# Interface edits in a nanobody designed against an acyl carrier protein

The target was an acyl carrier protein from Hymenobacteraceae, possibly a single domain of it. The site was a largely hydrophobic surface formed by helices and adjoining loops.

Target sequence: MYDVSSLVRFELARLISKRRQKDLSQVLYSSSFSQLELGLVDVIDLLFEIEQQYFIHVPDKYLVHSLEDVVSLICGNSAPEPFSYQSSAAGKALCF

Starting nanobody: EVQLVESGGGLVQAGGSLRLSCVASGITFGLFFMAWYRQPPGNERDWVATIIGERTYYADSVKGRFTVSRDNAKNTLYLQMNSLEPEDTATYYCWDIPRNIWGQGTLVTVSS

The predicted pose of the binder on its target:
Amino acid sequence: MYDVSSLVRFELARLISKRRQKDLSQVLYSSSFSQLELGLVDVIDLLFEIEQQYFIHVPDKYLVHSLEDVVSLICGNSAPEPFSYQSSAAGKALCF
Amino acid sequence: EVQLVESGGGLVQAGGSLRLSCVASGITFGLFFMAWYRQPPGNERDWVATIIGERTYYADSVKGRFTVSRDNAKNTLYLQMNSLEPEDTATYYCWDIPRNIWGQGTLVTVSS
Repeated sequence: MYDVSSLVRFELARLISKRRQKDLSQVLYSSSFSQLELGLVDVIDLLFEIEQQYFIHVPDKYLVHSLEDVVSLICGNSAPEPFSYQSSAAGKALCF
Repeated sequence: EVQLVESGGGLVQAGGSLRLSCVASGITFGLFFMAWYRQPPGNERDWVATIIGERTYYADSVKGRFTVSRDNAKNTLYLQMNSLEPEDTATYYCWDIPRNIWGQGTLVTVSS
């Protein structure tokens, strides 16, 4: 069984691998974009490509340093959800 | 404001089919990171399927029987459920992952 954050991570890693010609396992195992030898301009361009591909917004792109940062922005792992519309805590627990 | 509304649930005999709809309002294109979950009566919520961009993923218990699809023109996510079994009885929810918004759920009851 896959949790949602692992699926998001995998699909983002696939995109990065394709767009920057990096080995997929290298992307998955790197702790930062700098370990992938991606500079600031490369990262900002990559984040724009992600926004266009998935119709999402990535704020403060210069603060994004890793694949995990992008996953957290998409899945909300670093921010609790205070709204009453959330049906359970399981949704929060599924995006790690 | 963004809202998700599920529909299409109901009573169906085992072996039957249903198609659930999840209509999104208040968004332009937010259906690229979506999931379906279900909560059987008296049990915890279980993951059913996830769609990320053009790729779909399924729980083993539904693989081959359930299909997720998307109609961008209608801002609607679908869950086609075939070969339904009594253990598929649950309230089904759609989830907009980046916005962390859940629908109210739609009840599916599969009788033997």

Residues were numbered sequentially along each chain, without an antibody scheme. All structures and changes in binding were computed, and none was confirmed by measurement.

At the outset, the binder's CDR1 lay against target Tyr54 and Phe55, its CDR2 faced the helix bearing Leu7, Val8, Glu11 and Arg14, and its CDR3 reached target Val4, Ile56 and Ile74. Each round edited the best design so far, called the parent, and was compared with it.

## Round 1: Ile52 to Arg, Trp95 to Gly

Binder Ile52 rested against target Leu7, Val8 and Glu11, and binder Trp95 against target Val4 and Cys95. Much weaker binding was computed for the pair, with no reliable pose. Placing a charge among aliphatic groups and removing a large ring could each have been responsible.

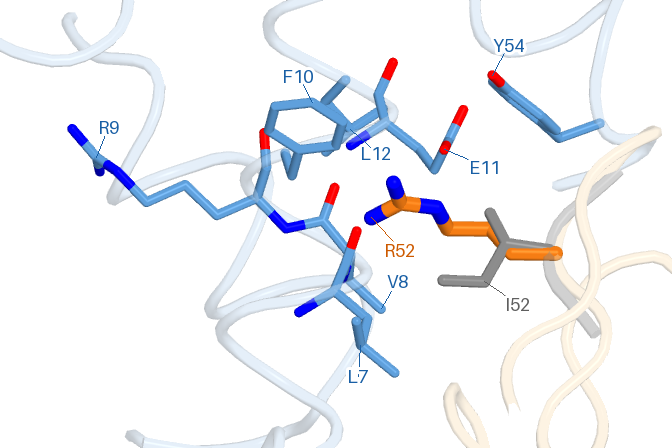
Ile52 to Arg, overlaid on the parent's pose near target Leu7, Val8 and Glu11, with the old side chain gray, the new one orange and target residues blue. These views use one predicted model apiece and draw its polar contacts as dashes; some don't hold up in repeat predictions, and the text doesn't count them.

## Round 2: Phe32 to Asp, Tyr57 to Phe

Binder Phe32 contacted target Tyr54 and Phe55, while binder Tyr57 touched target Leu7 and hydrogen-bonded to Glu11. The edits were flagged for a large predicted affinity loss, and the complex could not be modelled confidently. A carboxylate probably suited the aromatic patch poorly, although the missing hydroxyl may also have mattered.

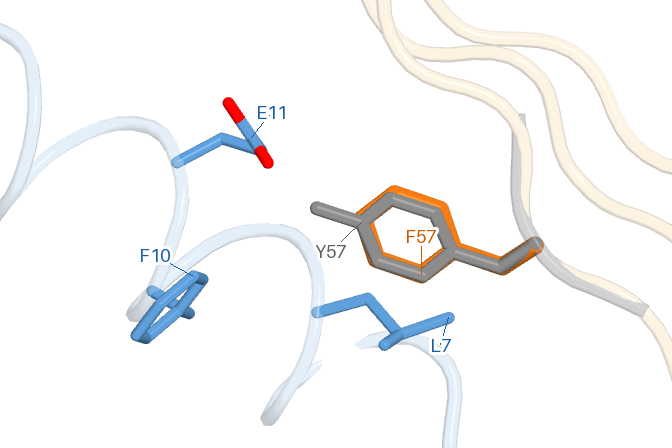
Tyr57 to Phe, overlaid on the parent's pose near target Leu7, Phe10 and Glu11.

## Round 3: Phe29 to Leu

Binder Phe29 lay against target Phe55. With leucine there, the binder was predicted to rank alongside the parent, which was retained. Leucine kept the contact, suggesting that an aromatic ring was unnecessary, though binder Ile97 lost touch with target Ile74.

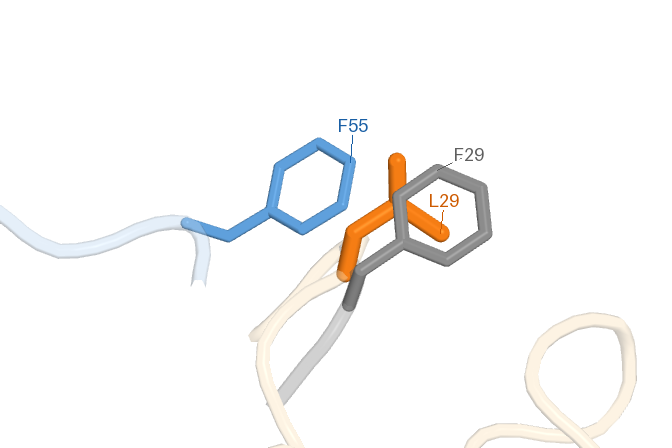
Phe29 to Leu beside target Phe55.

## Round 4: Thr50 to Val, Tyr57 to Ile, Asn100 to Tyr

Binder Thr50 and Tyr57 both met target Leu7, Tyr57 also bonded to target Glu11, and binder Asn100 had no stable partner. Computed binding was weaker, and no dependable pose emerged. Losing the reach and hydroxyl of Tyr57 was one possible cause among the three edits.

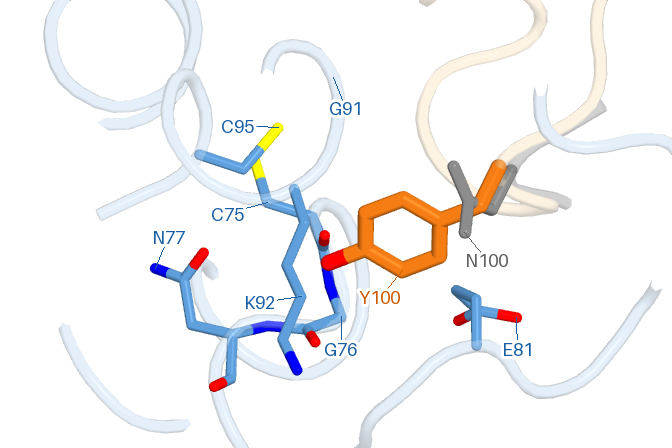
Asn100 to Tyr, overlaid on the parent's pose near target Cys75, Gly76 and Asn77.

## Round 5: Arg55 to Glu

Binder Arg55 formed a salt bridge with target Glu11 and lay close to the like-charged target Arg14. The reversal was flagged for a large predicted loss of affinity and gave no reliable pose. Repulsion from Glu11 presumably outweighed any attraction to Arg14.

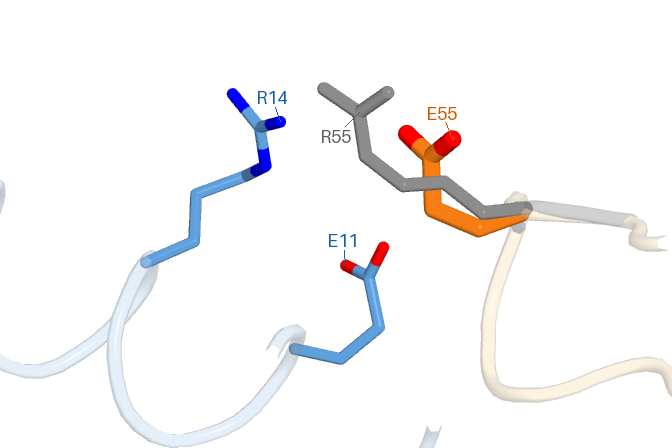
Arg55 to Glu, overlaid on the parent's pose near target Glu11 and Arg14.

## Round 6: Pro98 to Ala

Binder Pro98 touched target Ile56. With alanine, predicted binding stayed level with that of the parent, which was kept. The contact persisted, although binder Ile97 lost target Ile74, so the proline ring seemed dispensable.

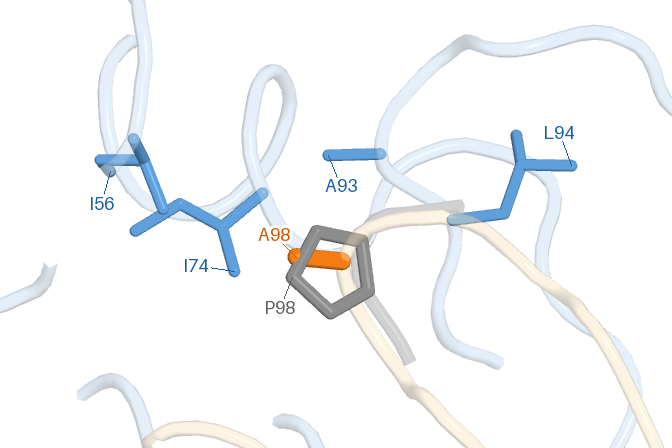
Pro98 to Ala near target Ile56 and Ile74.

## Round 7: Phe33 to Tyr, Ile97 to Phe, Asn100 to Lys

Binder Phe33 sat among target Val8, Tyr54, Ile56 and Ile74. Binder Ile97 met target Val4, Ile74 and Cys75, while binder Asn100 lacked a steady contact. Far weaker binding was computed, without a confident pose. A buried hydroxyl or a bulkier ring may have disturbed this hydrophobic cluster, but no edit was isolated.

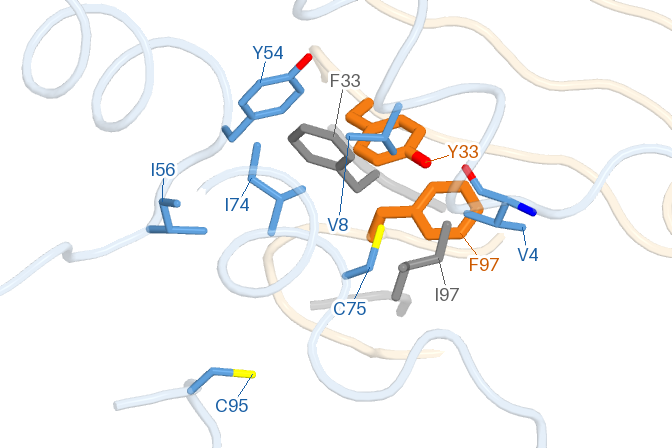
Phe33 to Tyr and Ile97 to Phe near target Val4, Val8, Tyr54 and Ile74.

## Round 8: Gly53 to Ala

Binder Gly53 only grazed target Tyr54. The edit was flagged for a predicted affinity gain, and the variant became the parent. Ala53 contacted target Glu11 in a shifted pose. Binder Trp102 reached target Phe83, while binder Tyr37 lost target Val4, and binder Trp47 and Ile52 lost target Leu7. The benefit may have owed as much to this repositioning as to the methyl group's own contact.

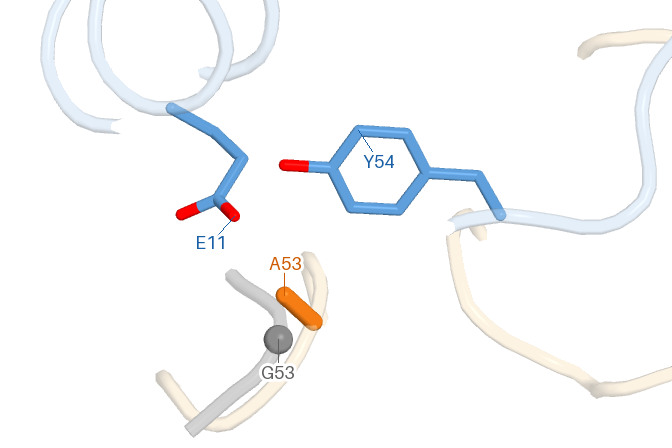
Gly53 to Ala near target Glu11 and Tyr54.

## Round 9: Gly30 to Arg

Binder Gly30 lightly brushed target Tyr54 and Phe55. With arginine, the binder was predicted to rank far below the parent. Arg30 lay against Phe55 and the pose moved, bringing binder Trp95 to target Val4 but separating binder Ala53 and Trp102 from target Glu11 and Phe83. The loop may have needed glycine's small size or flexibility.

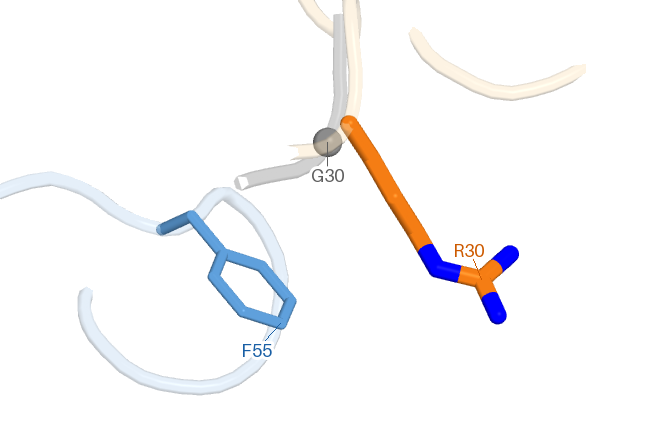
Gly30 to Arg beside target Phe55.

## Round 10: Thr50 to Trp, Arg55 to Asp

Binder Thr50 touched target Leu7, and binder Arg55 now lay against target Arg14. Much weaker binding was computed, and no pose was dependable. An acid at position 55 had already fared poorly alone, so the tryptophan's effect remained unclear.

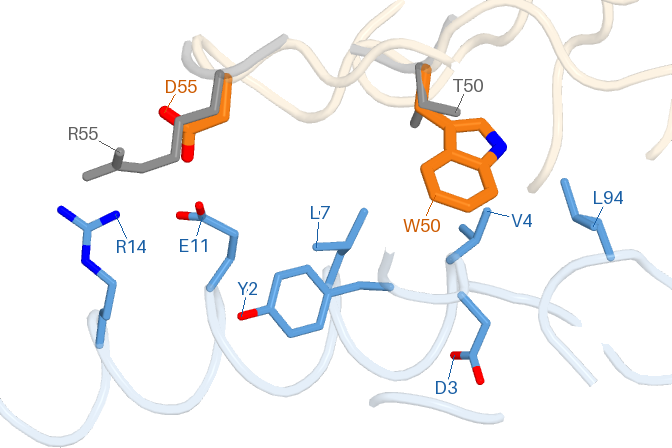
Thr50 to Trp and Arg55 to Asp, overlaid on the parent's pose near target Leu7, Glu11 and Arg14.

## Round 11: Ala59 to Trp

Binder Ala59 had no consistent target contact. Predicted affinity was essentially unchanged, and the edit was not carried forward. Trp59 reached target Met1, but the pose shifted and binder Trp102 left target Phe83. A contact with a probably mobile terminus seemed to offer little.

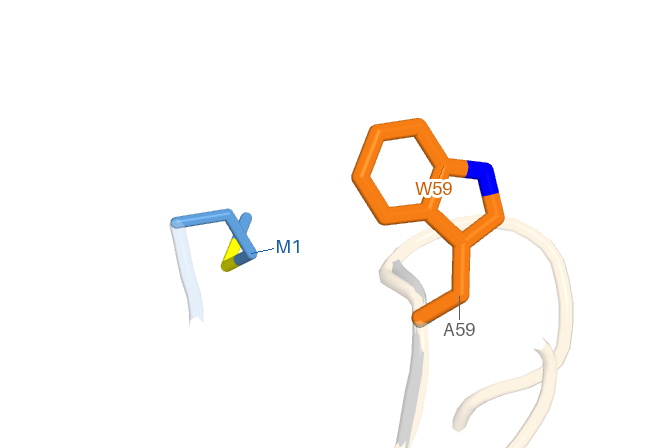
Ala59 to Trp near target Met1, with the parent overlaid on the new pose.

## Round 12: Phe32 to Leu, Thr50 to Tyr, Pro98 to Tyr

Binder Phe32 met target Tyr54 and Phe55, binder Thr50 met target Leu7, and binder Pro98 met target Ile56 and Ile74. With these edits, the binder was predicted to rank above the parent and replaced it.

Leu32 kept both aromatic partners, and Tyr50 spanned target Tyr2, Val4 and Leu7. Tyr98 retained both isoleucines and added a hydrogen bond to the backbone of target His57. As the pose shifted, binder Ile52 regained target Leu7, while binder Trp95, Arg99 and Trp102 lost their links to target Cys95, the Phe55 backbone and Phe83, respectively. Broader hydrophobic coverage and the new bond plausibly helped, but credit could not be divided.

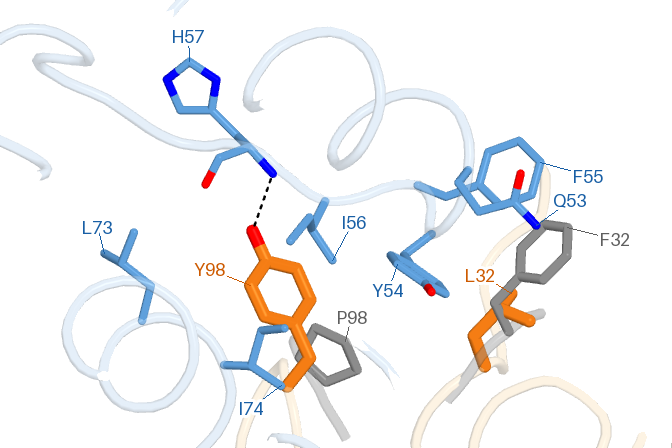
Pro98 to Tyr and Phe32 to Leu near target Tyr54, Phe55, Ile56, His57 and Ile74.

## Round 13: Leu32 to Ile, Ala53 to Gly

Binder Leu32 contacted target Tyr54 and Phe55, and binder Ala53 contacted target Glu11 and Tyr54. Tighter binding was computed, and both edits were carried forward. Ile32 kept the same partners, while Gly53 only skimmed Glu11. The pose moved again, with binder Arg55 exchanging target Arg14 for Phe10 and binder Ile97 leaving target Cys75. These contacts did not clearly explain the gain, but alanine's earlier advantage may have depended on its surroundings.

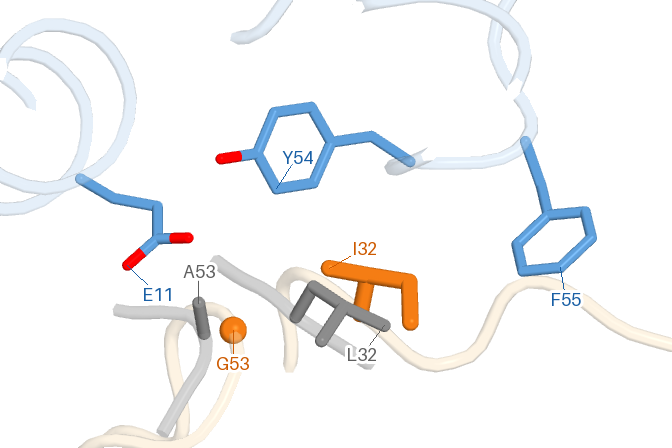
Leu32 to Ile and Ala53 to Gly near target Glu11, Tyr54 and Phe55.

## Round 14: Ile32 to Pro, Ile52 to Val, Tyr98 to Glu

Binder Ile32 covered target Tyr54 and Phe55, binder Ile52 covered target Leu7, Val8 and Glu11, and binder Tyr98 joined target Ile56, Ile74 and the His57 backbone. A large affinity loss was predicted, with no reliable pose. Proline may have distorted CDR1, valine shortened a packing side chain, and glutamate brought charge to a nonpolar patch. Any of these might have contributed.

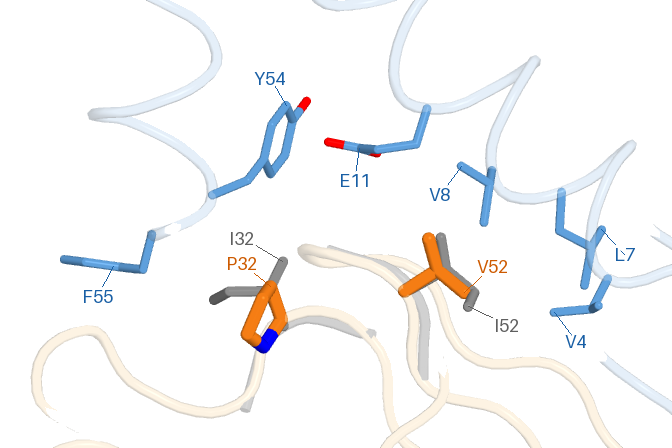
Ile52 to Val and Ile32 to Pro, overlaid on the parent's pose near target Leu7, Val8, Tyr54 and Phe55.

## Round 15: Phe33 to Glu, Tyr50 to Ser, Tyr57 to His

Binder Phe33 contacted target Val8, Tyr54 and Ile74. Binder Tyr50 and Tyr57 shared target Tyr2 and Leu7, with Tyr50 also reaching Val4. The variant's predicted binding fell far below the parent's, and it could not be placed confidently. Three smaller, more polar residues probably left too little hydrophobic surface.

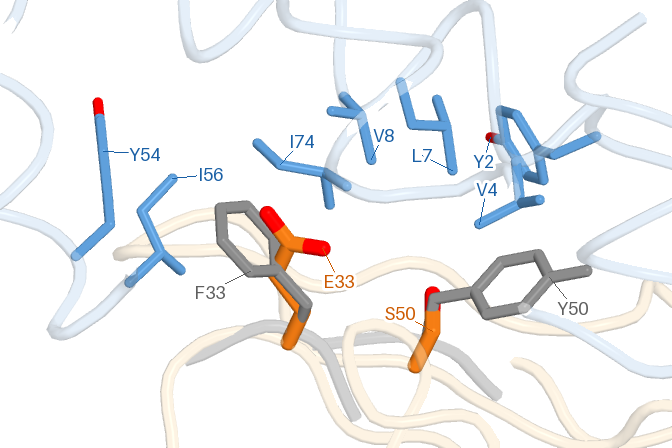
Phe33 to Glu and Tyr50 to Ser, overlaid on the parent's pose near target Tyr2, Leu7, Val8 and Ile74.

## Round 16: Ile52 to Asn, Tyr98 to Val

Binder Ile52 lay on target Leu7, Val8 and Glu11, while binder Tyr98 lay on target Ile56 and Ile74 and bonded to the His57 backbone. Far weaker binding was computed, without a settled pose. Asparagine's amide likely suited the aliphatic surface poorly, and valine lacked tyrosine's reach and hydroxyl.

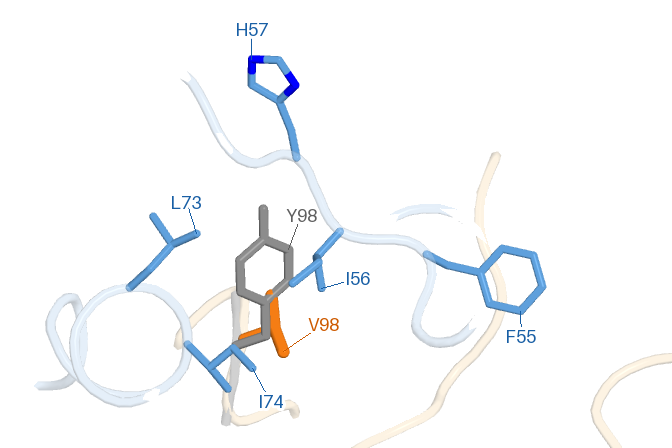
Tyr98 to Val, overlaid on the parent's pose near target Ile56, His57 and Ile74.

## Round 17: Tyr98 to Lys

This edit changed only binder Tyr98, the partner of target Ile56, Ile74 and His57. It was flagged for a large predicted affinity loss. In a shifted pose, Lys98 kept Ile56, lost Ile74 and bonded to the backbone of target Phe55 instead of His57. A flexible, charged chain apparently substituted poorly for the ring.

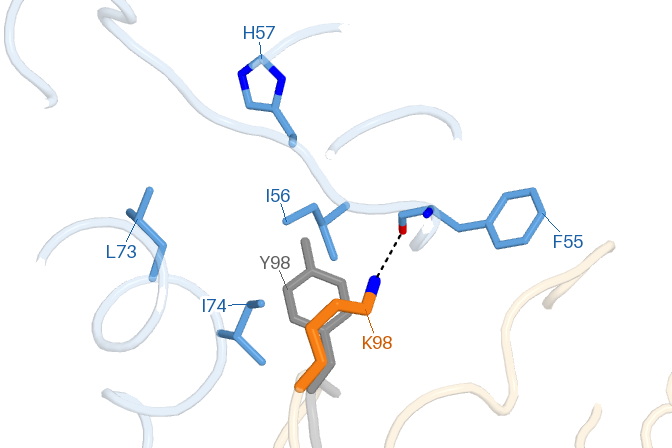
Tyr98 to Lys near target Phe55, Ile56, His57 and Ile74.

## Round 18: Asn100 to Asp

Binder Asn100 by now touched target Asn77 and Ser78 and hydrogen-bonded to the backbones of Asn77 and Ala79. With aspartate, the binder was predicted to rank alongside the parent, which was retained. Asp100 made no steady contact, suggesting that these bonds, probably exposed to water, had contributed little.

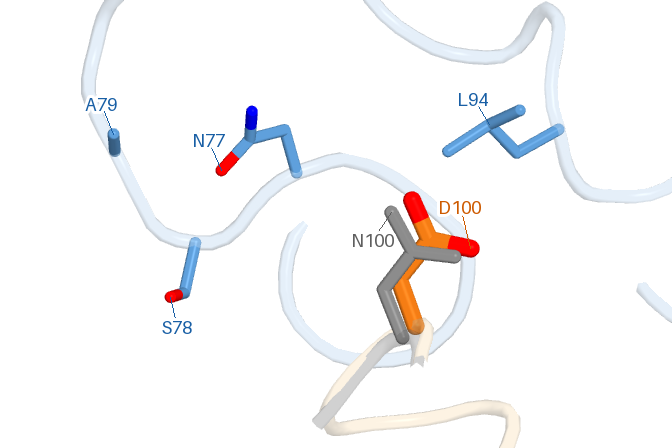
Asn100 to Asp near target Asn77, Ser78 and Ala79.

## Round 19: Tyr98 to Arg

Binder Tyr98 still rested on target Ile56 and Ile74 and bonded to the His57 backbone. Much weaker binding was computed for arginine. Arg98 kept both isoleucines but lost the bond. Binder Arg55 moved from target Phe10 back to Arg14, and binder Tyr93 reached target Phe83. As with lysine, charge beside nonpolar residues and loss of the His57 bond were the likely costs.

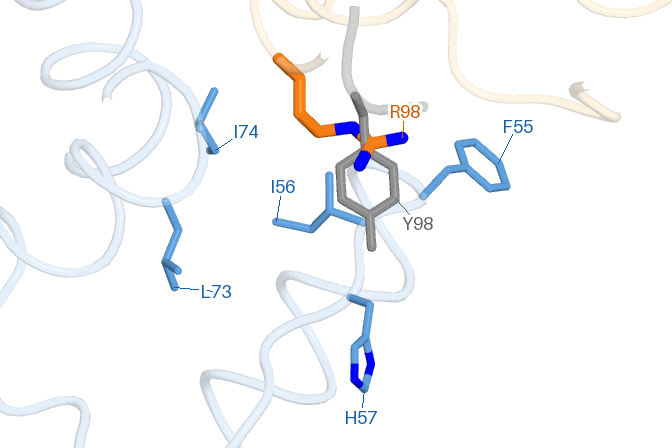
Tyr98 to Arg near target Ile56, His57 and Ile74.

## The resulting design

The best design came from round 13. It had a confidently modelled interface and was predicted to bind far better than the start. Its net edits were Phe32 to Ile, Thr50 to Tyr and Pro98 to Tyr.

Final nanobody: EVQLVESGGGLVQAGGSLRLSCVASGITFGLIFMAWYRQPPGNERDWVAYIIGERTYYADSVKGRFTVSRDNAKNTLYLQMNSLEPEDTATYYCWDIYRNIWGQGTLVTVSS

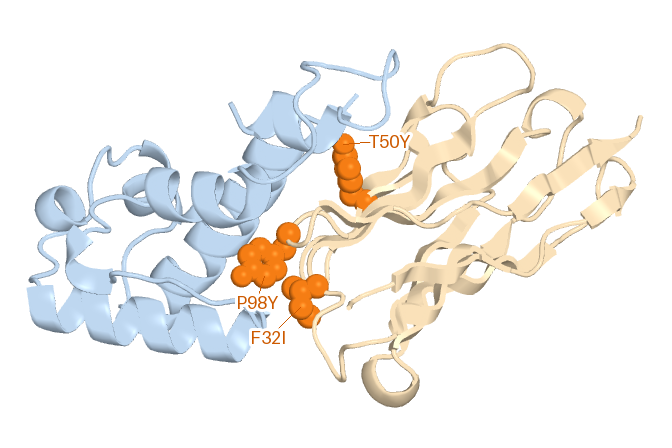
The final complex, with the target pale blue, the binder pale orange and side chains that differ from the start as orange spheres.

## What the target wants from a binder

The predictions favored hydrophobic coverage of two neighbouring regions. On the first, target Tyr2, Val4, Leu7 and Val8 were covered by binder Tyr50, Ile52 and Tyr57. On the second, target Tyr54 and Phe55 accepted aliphatic or aromatic partners, with Phe or Leu at binder position 29 and Ile at 32 in the best design. Binder Phe33 bridged the regions, and Tyr98 combined packing on target Ile56 and Ile74 with a bond to the His57 backbone. Support for positions 32, 33, 50, 52 and 57 came only from combined edits.

Single edits argued against a positive charge at binder position 98, arginine in place of Gly30, and an acid at 55 near target Glu11, although the final Arg55 no longer formed its salt bridge. Combined edits also cautioned against charged or small polar residues in the hydrophobic core. Binder position 53 accommodated glycine or alanine depending on context, and peripheral contacts from positions 59 and 100 made little difference to predicted binding.